# Substitutions in a nanobody directed at a DUF3577 domain-containing protein

The target is a DUF3577 domain-containing protein from Gammaproteobacteria.

Target sequence: MTSNEAKYFDLMTTGIGYLSRVREITPTDGNPFLGITIAALRGSTDDAQYTHFDCVVSGQQAKDIVRQLQSAITEDRKVLVSFVLSDLIGQSFVFQHGDKAGEPGINLKARLLKIHWAKVDGESVFSRQAA

Starting nanobody, numbered sequentially rather than by an antibody scheme: QVQLVESGGGLVQAGDSLRLACAASGITVDRLLVGWFRQAPGKEREYIARIVLFSKITYYADSVKGRYTISRDNAKNTAYLQMNSLKPEDTANYYCAATRLLLLDTSESLYKYWGQGTQVTVSS

Structure prediction before any mutation:
């Protein structure tokens, strides 16, 4: 944070995950913003599982990095990032189709605040501590 | 290992167009962020444009926006700088440069690979 003082609570979630479903959203009476899905890795490296977060890209550095990665994401390359999310909330829904139709689900929503590093197809393309 | 070779420079008249090429070897050009810089006699080297790795996302300096276009041709392993509506003040030695990283600013120190330059001279 490069501004005056922090005015927000520190509800933070950190980890690594794959980026997908990047989309630019233009609300009728607001500024455009970027949405993105993060498939965050959890569990052990031998038995990795995923938790999905539906995110608004809010940090300026995170916006810049995501914009540069948009083509890689839409071309289904493996884009892996180290992330910091803020303001995690849960939203329930009901599955409409498939084997789970009628069952409840949980959509996890958050704000993508920072990216510490990024890899595309296993190759490092960004690190905050390296030029 | 990675090498960049510029070509396409020369002498042209004001109002003309010219296309510079930056041929890459040792790596596929899609894996490079490619930028162009220029240096007029007695001046500091100036950032002009870049095209981001793994994408068609492009950025331009204000001095050339609307007149220059950067692109990439993966089949020829080459990046291009199309320069239109050239002016005498565009006279400079033009360099292509590249890095394997995303960039957050335009500093030339962030580019790891450099060509030797190609001269563009625009007569009035």

All structures and changes in binding described here are computed predictions, not experimental observations.

(1) The starting design is the first template, and the substitution is leucine 110 to isoleucine in CDR3. Leu110 only grazes the target's Ala131. The predicted effect on binding is strongly unfavorable, and the template stands. No reliable binding pose emerges, a loss that so slight a contact does not explain.

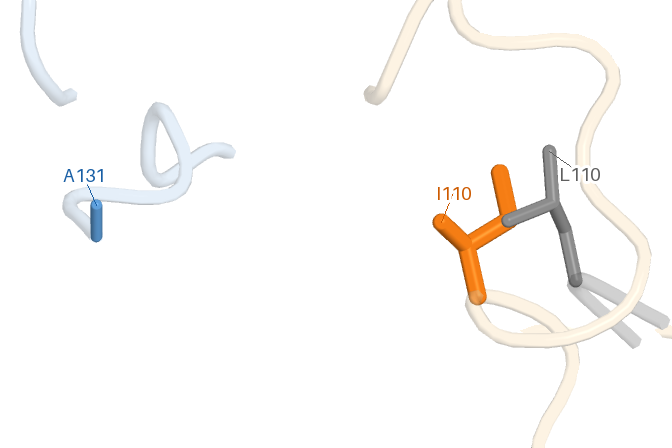
Leucine 110 to isoleucine beside target Ala131, with the old side chain in gray, the new one in orange and the target in blue. Only one of the repeated predictions is pictured each time, with dashes for its possible hydrogen bonds; the text goes by what most predictions agree on, which may be fewer bonds.

(2) This mutant combines serine 55 to glycine in CDR2 with leucine 104 to aspartate in CDR3. Ser55 brushes target Gln68 and Ser71, while Leu104 rests against target Asp64, Ile65 and Phe126. Modelled binding is far weaker than the template's, and neither substitution is kept. The nanobody cannot be placed with confidence. A carboxylate may be ill suited to hydrophobic neighbors and the acidic Asp64, although the two substitutions cannot be judged separately here.

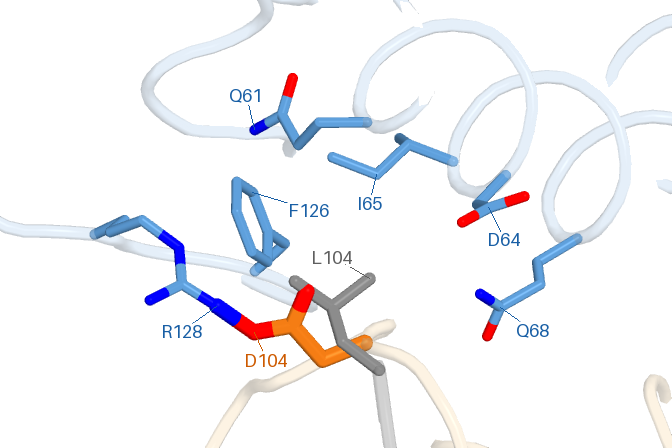
Leucine 104 to aspartate, with target Asp64, Ile65 and Phe126.

(3) The substitution is isoleucine 57 to aspartate, at a CDR2 position in marginal contact with target Arg67. The nanobody is expected to bind less well, so Ile57 stays. Its pose becomes uncertain. Aspartate could in principle pair with arginine, but the position may have more use for a nonpolar side chain.

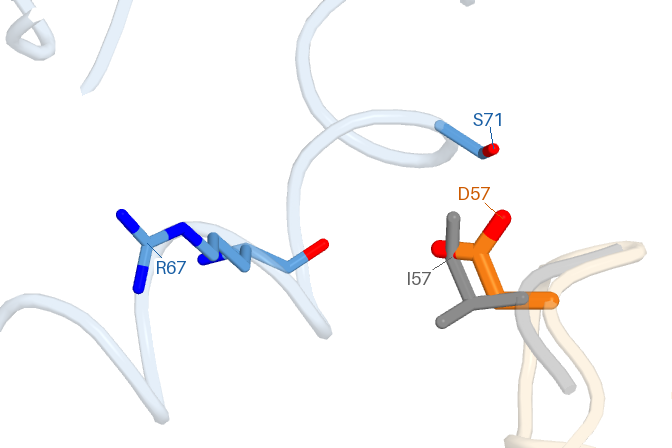
Isoleucine 57 to aspartate, with target Arg67 and Ser71.

(4) Leucine 104 to glycine alters the CDR3 residue lying against target Asp64, Ile65 and Phe126. The prediction classes this mutant as strongly affinity-reducing, and it is set aside. No dependable complex is obtained, probably because glycine offers no side chain to cover the hydrophobic surface and also loosens the loop.

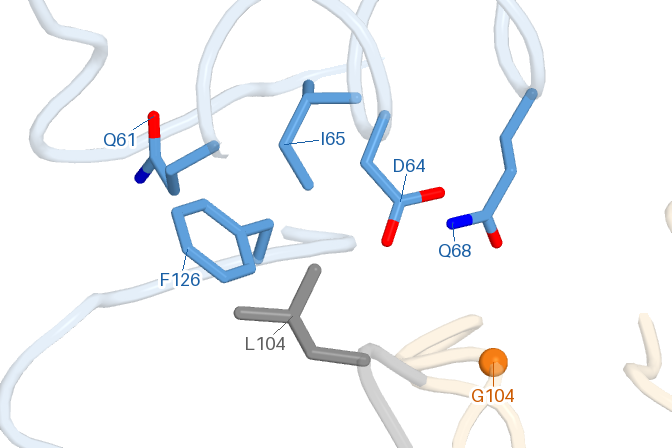
Leucine 104 to glycine, laid onto the template's pose, with target Asp64, Ile65 and Phe126.

(5) Isoleucine 57 to leucine changes the branching of the CDR2 side chain that skims target Arg67. The computed effect is favorable for binding, and this mutant becomes the template. Leu57 now lies against Gln68 on the target's helix. Branching farther from the backbone may bring nonpolar surface within reach of that residue.

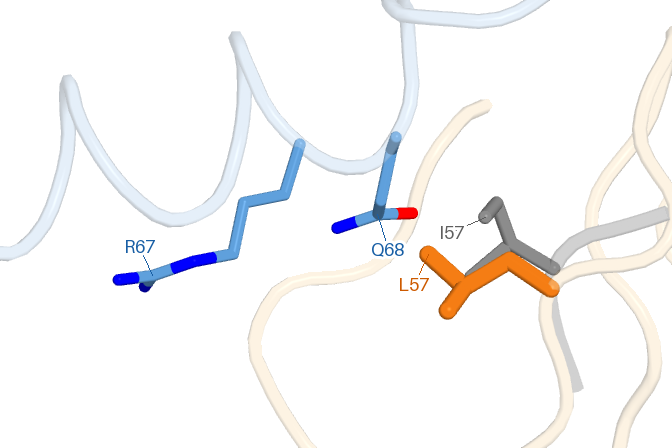
Isoleucine 57 to leucine, with target Arg67 and Gln68.

(6) Phenylalanine 54 to tyrosine adds a hydroxyl to the CDR2 ring that contacts target Arg77 and Val120. Predicted binding is stronger than the template's, and Tyr54 is carried forward with Leu57. The ring keeps the same partners, so the contacts do not explain the gain. Its polar tip may suit a site bordered by arginine.

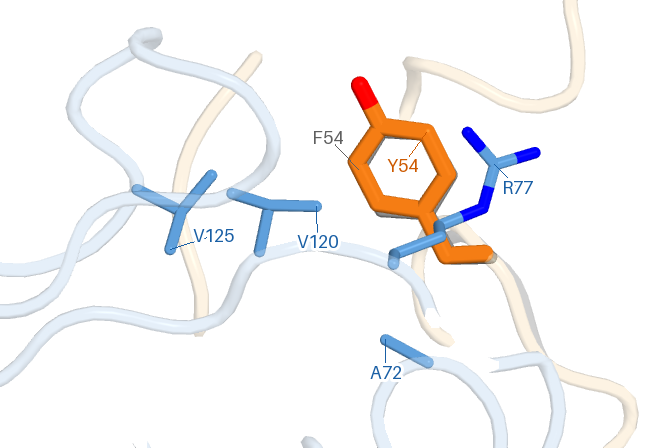
Phenylalanine 54 to tyrosine, with target Ala72, Arg77, Val120 and Val125.

(7) Serine 55 to isoleucine replaces a small CDR2 residue that lightly touches target Gln68 and Ser71. The nanobody is expected to bind much less well, and serine is retained. No convincing pose remains. There may be too little room beside the target's helix for a bulky side chain, or the loop may need serine to keep its shape.

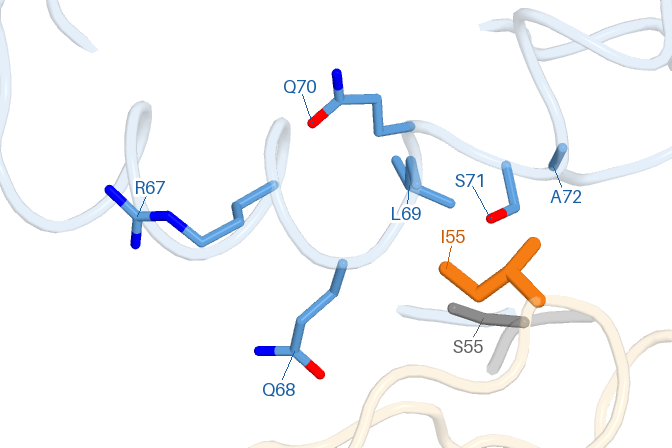
Serine 55 to isoleucine, laid onto the template's pose, with target Gln68, Ser71 and Ala72.

(8) Leucine 101 to arginine is paired with leucine 110 to valine, both in CDR3. In the template, Leu101 leans on target Val125 and Leu110 just reaches target Ala130. The pair is predicted to reduce affinity and is not adopted. Arg101 keeps the Val125 contact and hydrogen-bonds to target Ser124, but Val110 has no lasting partner and the nanobody's Leu104 loses contact with target Asp64. A shift in the loop may outweigh the new hydrogen bond, though either substitution could be responsible.

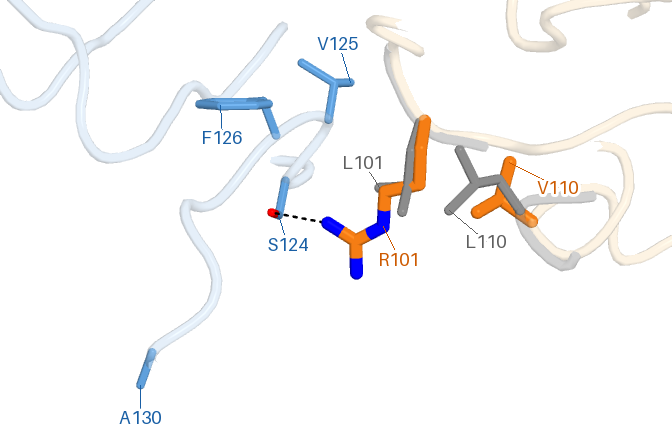
Leucine 101 to arginine and leucine 110 to valine, with target Ser124, Val125, Phe126 and Ala130.

(9) The substitution is leucine 102 to isoleucine in CDR3. Leu102 sits against target Gln68, Leu69 and Val125, and its backbone hydrogen-bonds to that of Val125. The modelled effect favors binding, and Ile102 joins the template. The hydrogen bond persists, while the side chain now meets target Ile65, Gln68, Leu69 and Phe126. Isoleucine may fit better between helix and strand, and its preference for an extended backbone could support the pairing with Val125.

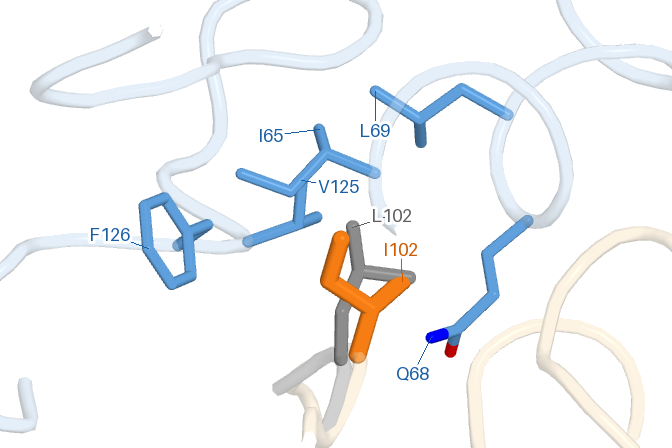
Leucine 102 to isoleucine, with target Ile65, Gln68, Leu69, Val125 and Phe126.

(10) Leucine 101 to isoleucine makes the same exchange at the adjacent CDR3 position, which contacts target Val125. Computed binding is far weaker than the template's, so Leu101 remains. The nanobody no longer takes up a well-defined pose. Branching at the beta carbon, next to the backbone, may crowd this part of the loop.

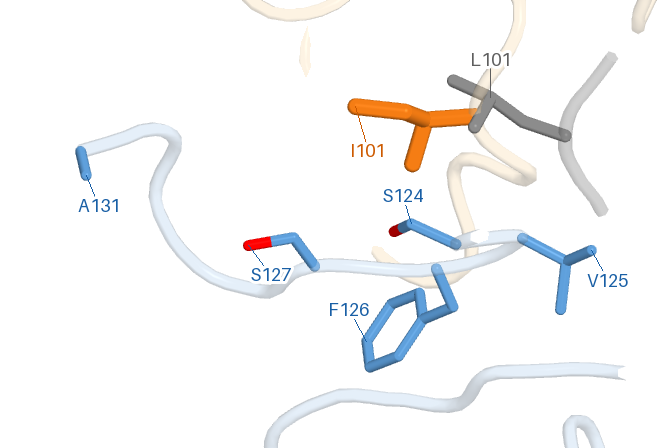
Leucine 101 to isoleucine, with target Ser124, Val125 and Phe126.

(11) Leucine 101 to phenylalanine places a ring where leucine meets target Val125. The nanobody is expected to bind about equally well, and the template is unchanged. Phe101 contacts both Val125 and Phe126 of the target. The position seems to accept a larger hydrophobic residue without a beta branch, but gains little from it.

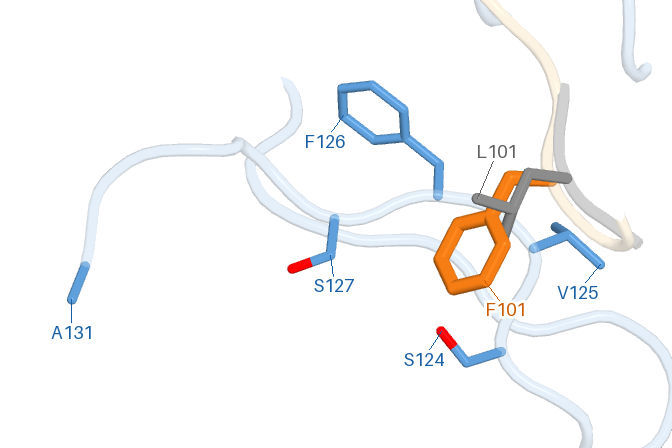
Leucine 101 to phenylalanine, with target Ser124, Val125, Phe126 and Ser127.

(12) Threonine 106 to aspartate introduces a charge at a CDR3 position with no persistent target contact. The prediction is affinity-neutral, and Thr106 is kept. Aspartate finds no steady partner either, which probably accounts for the lack of effect.

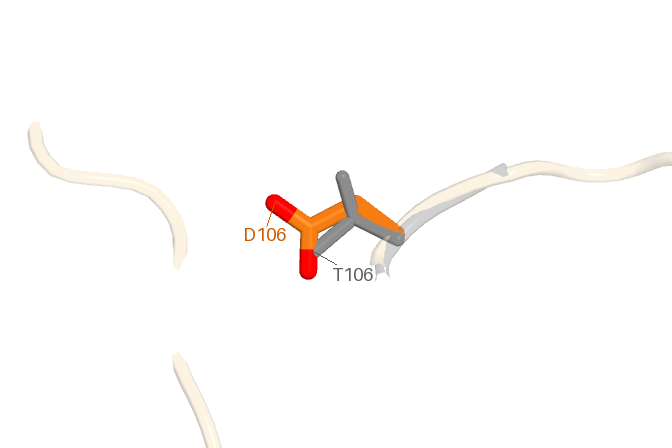
Threonine 106 to aspartate, with no target residue near enough to draw.

(13) Valine 29 to isoleucine and leucine 33 to threonine are made together in CDR1. Val29 has no stable contact with the target, and Leu33 only skirts its Gln68. The predicted effect is favorable, and both substitutions enter the template. Neither new residue engages the target consistently, leaving the gain unexplained by contacts. An effect on loop shape is possible, but neither substitution can be credited alone.

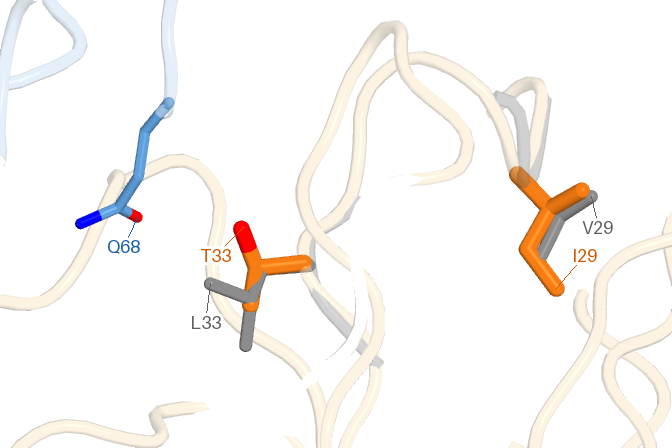
Valine 29 to isoleucine and leucine 33 to threonine, with target Gln68.

(14) Leucine 104 to phenylalanine enlarges a CDR3 side chain that, in this template, covers target Gln61, Asp64 and Phe126. Modelled binding is on par with that of the template, which keeps leucine. Phe104 preserves these contacts and also reaches target Ile65. Together with the glycine mutant, this suggests a need for hydrophobic bulk that leucine already meets.

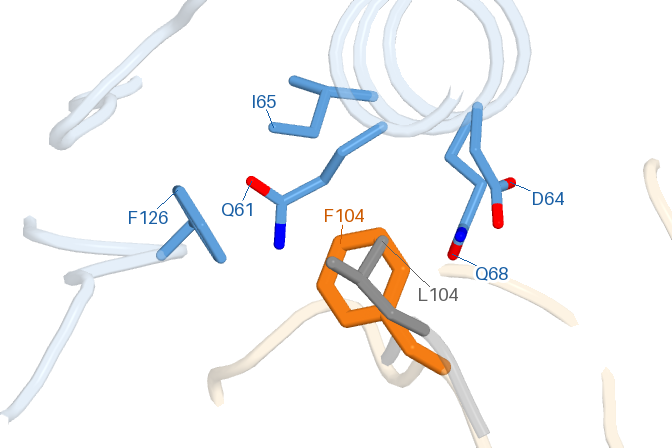
Leucine 104 to phenylalanine, with target Gln61, Asp64, Ile65 and Phe126.

(15) This mutant joins serine 55 to leucine in CDR2 with isoleucine 102 to methionine in CDR3. Ser55 grazes target Gln68 and Ser71. Ile102 nestles among target Ile65, Gln68, Leu69 and Phe126, with a backbone hydrogen bond to Val125. Much poorer binding is expected, and both substitutions are discarded. No trustworthy pose is found. Bulk at position 55 may again be the cause, but flexible methionine could also fit its site less well.

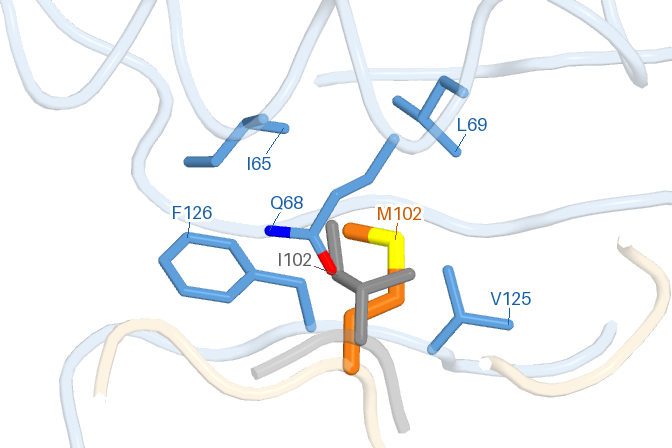
Isoleucine 102 to methionine, with target Ile65, Gln68, Leu69, Val125 and Phe126.

(16) Tyrosine 54 to glutamine puts an amide in place of the CDR2 ring resting on target Arg77 and Val120. The mutant is computed to be strongly affinity-reducing, and Tyr54 stays. Gln54 contacts target Ala72 instead, and the salt bridge between the nanobody's Asp30 and target Arg77 disappears. The ring may therefore both cover Val120 and hold Arg77 in position.

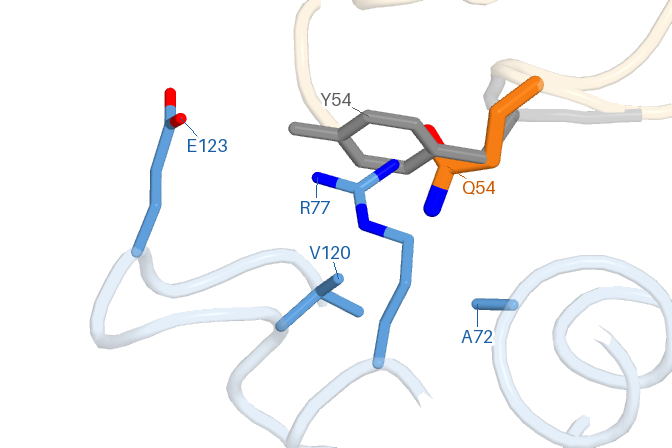
Tyrosine 54 to glutamine, with target Ala72, Arg77, Val120 and Glu123.

(17) Leucine 101 to phenylalanine, at the CDR3 contact with target Val125, is now made in the template carrying Ile29 and Thr33. The predicted effect is neutral, and leucine is retained. The ring touches target Ser124 and Val125 here, again suggesting that contact beyond Val125 adds little at this position.

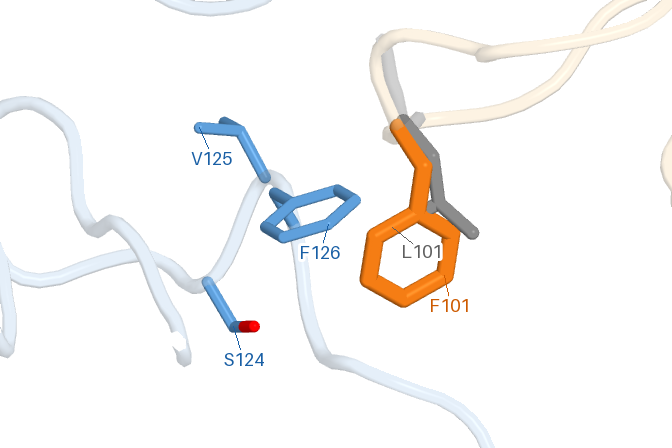
Leucine 101 to phenylalanine, with target Ser124, Val125 and Phe126.

The best design overall is mutant 13, which carries valine 29 to isoleucine, leucine 33 to threonine, phenylalanine 54 to tyrosine, isoleucine 57 to leucine and leucine 102 to isoleucine. It is predicted to bind far better than the starting nanobody, and its interface is modelled with confidence.

Final sequence: QVQLVESGGGLVQAGDSLRLACAASGITIDRLTVGWFRQAPGKEREYIARIVLYSKLTYYADSVKGRYTISRDNAKNTAYLQMNSLKPEDTANYYCAATRLILLDTSESLYKYWGQGTQVTVSS

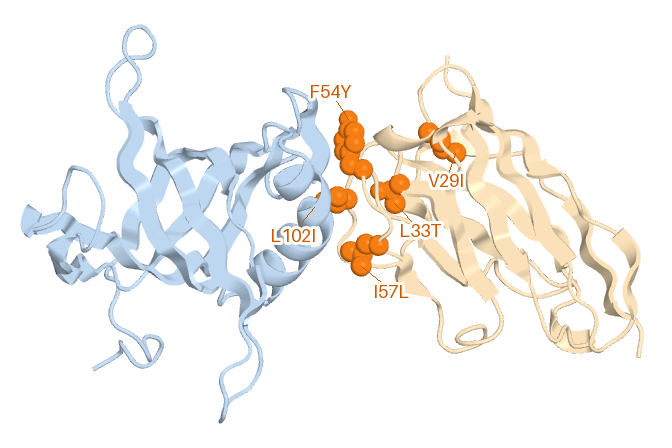
The whole final complex, with the target in pale blue, the nanobody in pale orange and side chains that differ from the start as orange spheres.

The predictions favor a binder whose hydrophobic CDR3 spans the target's helix around Ile65 and Gln68 and its strand at Val125 and Phe126. Isoleucine is preferred at binder position 102, while leucine or phenylalanine serves at 101 and 104. Backbone hydrogen bonds tie binder Ile102 to target Val125 and binder Leu103 to target Gln68. In CDR2, position 54 favors an aromatic ring, preferably tyrosine, and 55 is best left as serine. Leucine suits 57, which joins binder Val52 and Tyr59 around target Gln68. Salt bridges from binder Asp30 to target Arg77, and from binder Arg31 and Arg100 to target Glu123, complete the modelled interface, although no mutant tests them directly.

In the binder, the predictions argue against losing the ring at 54 or the hydrophobic bulk at 104, and against a bulky residue at 55, aspartate at 57 or isoleucine at 101 or 110. Even leucine and isoleucine are not interchangeable here, and an added contact does not by itself improve predicted binding.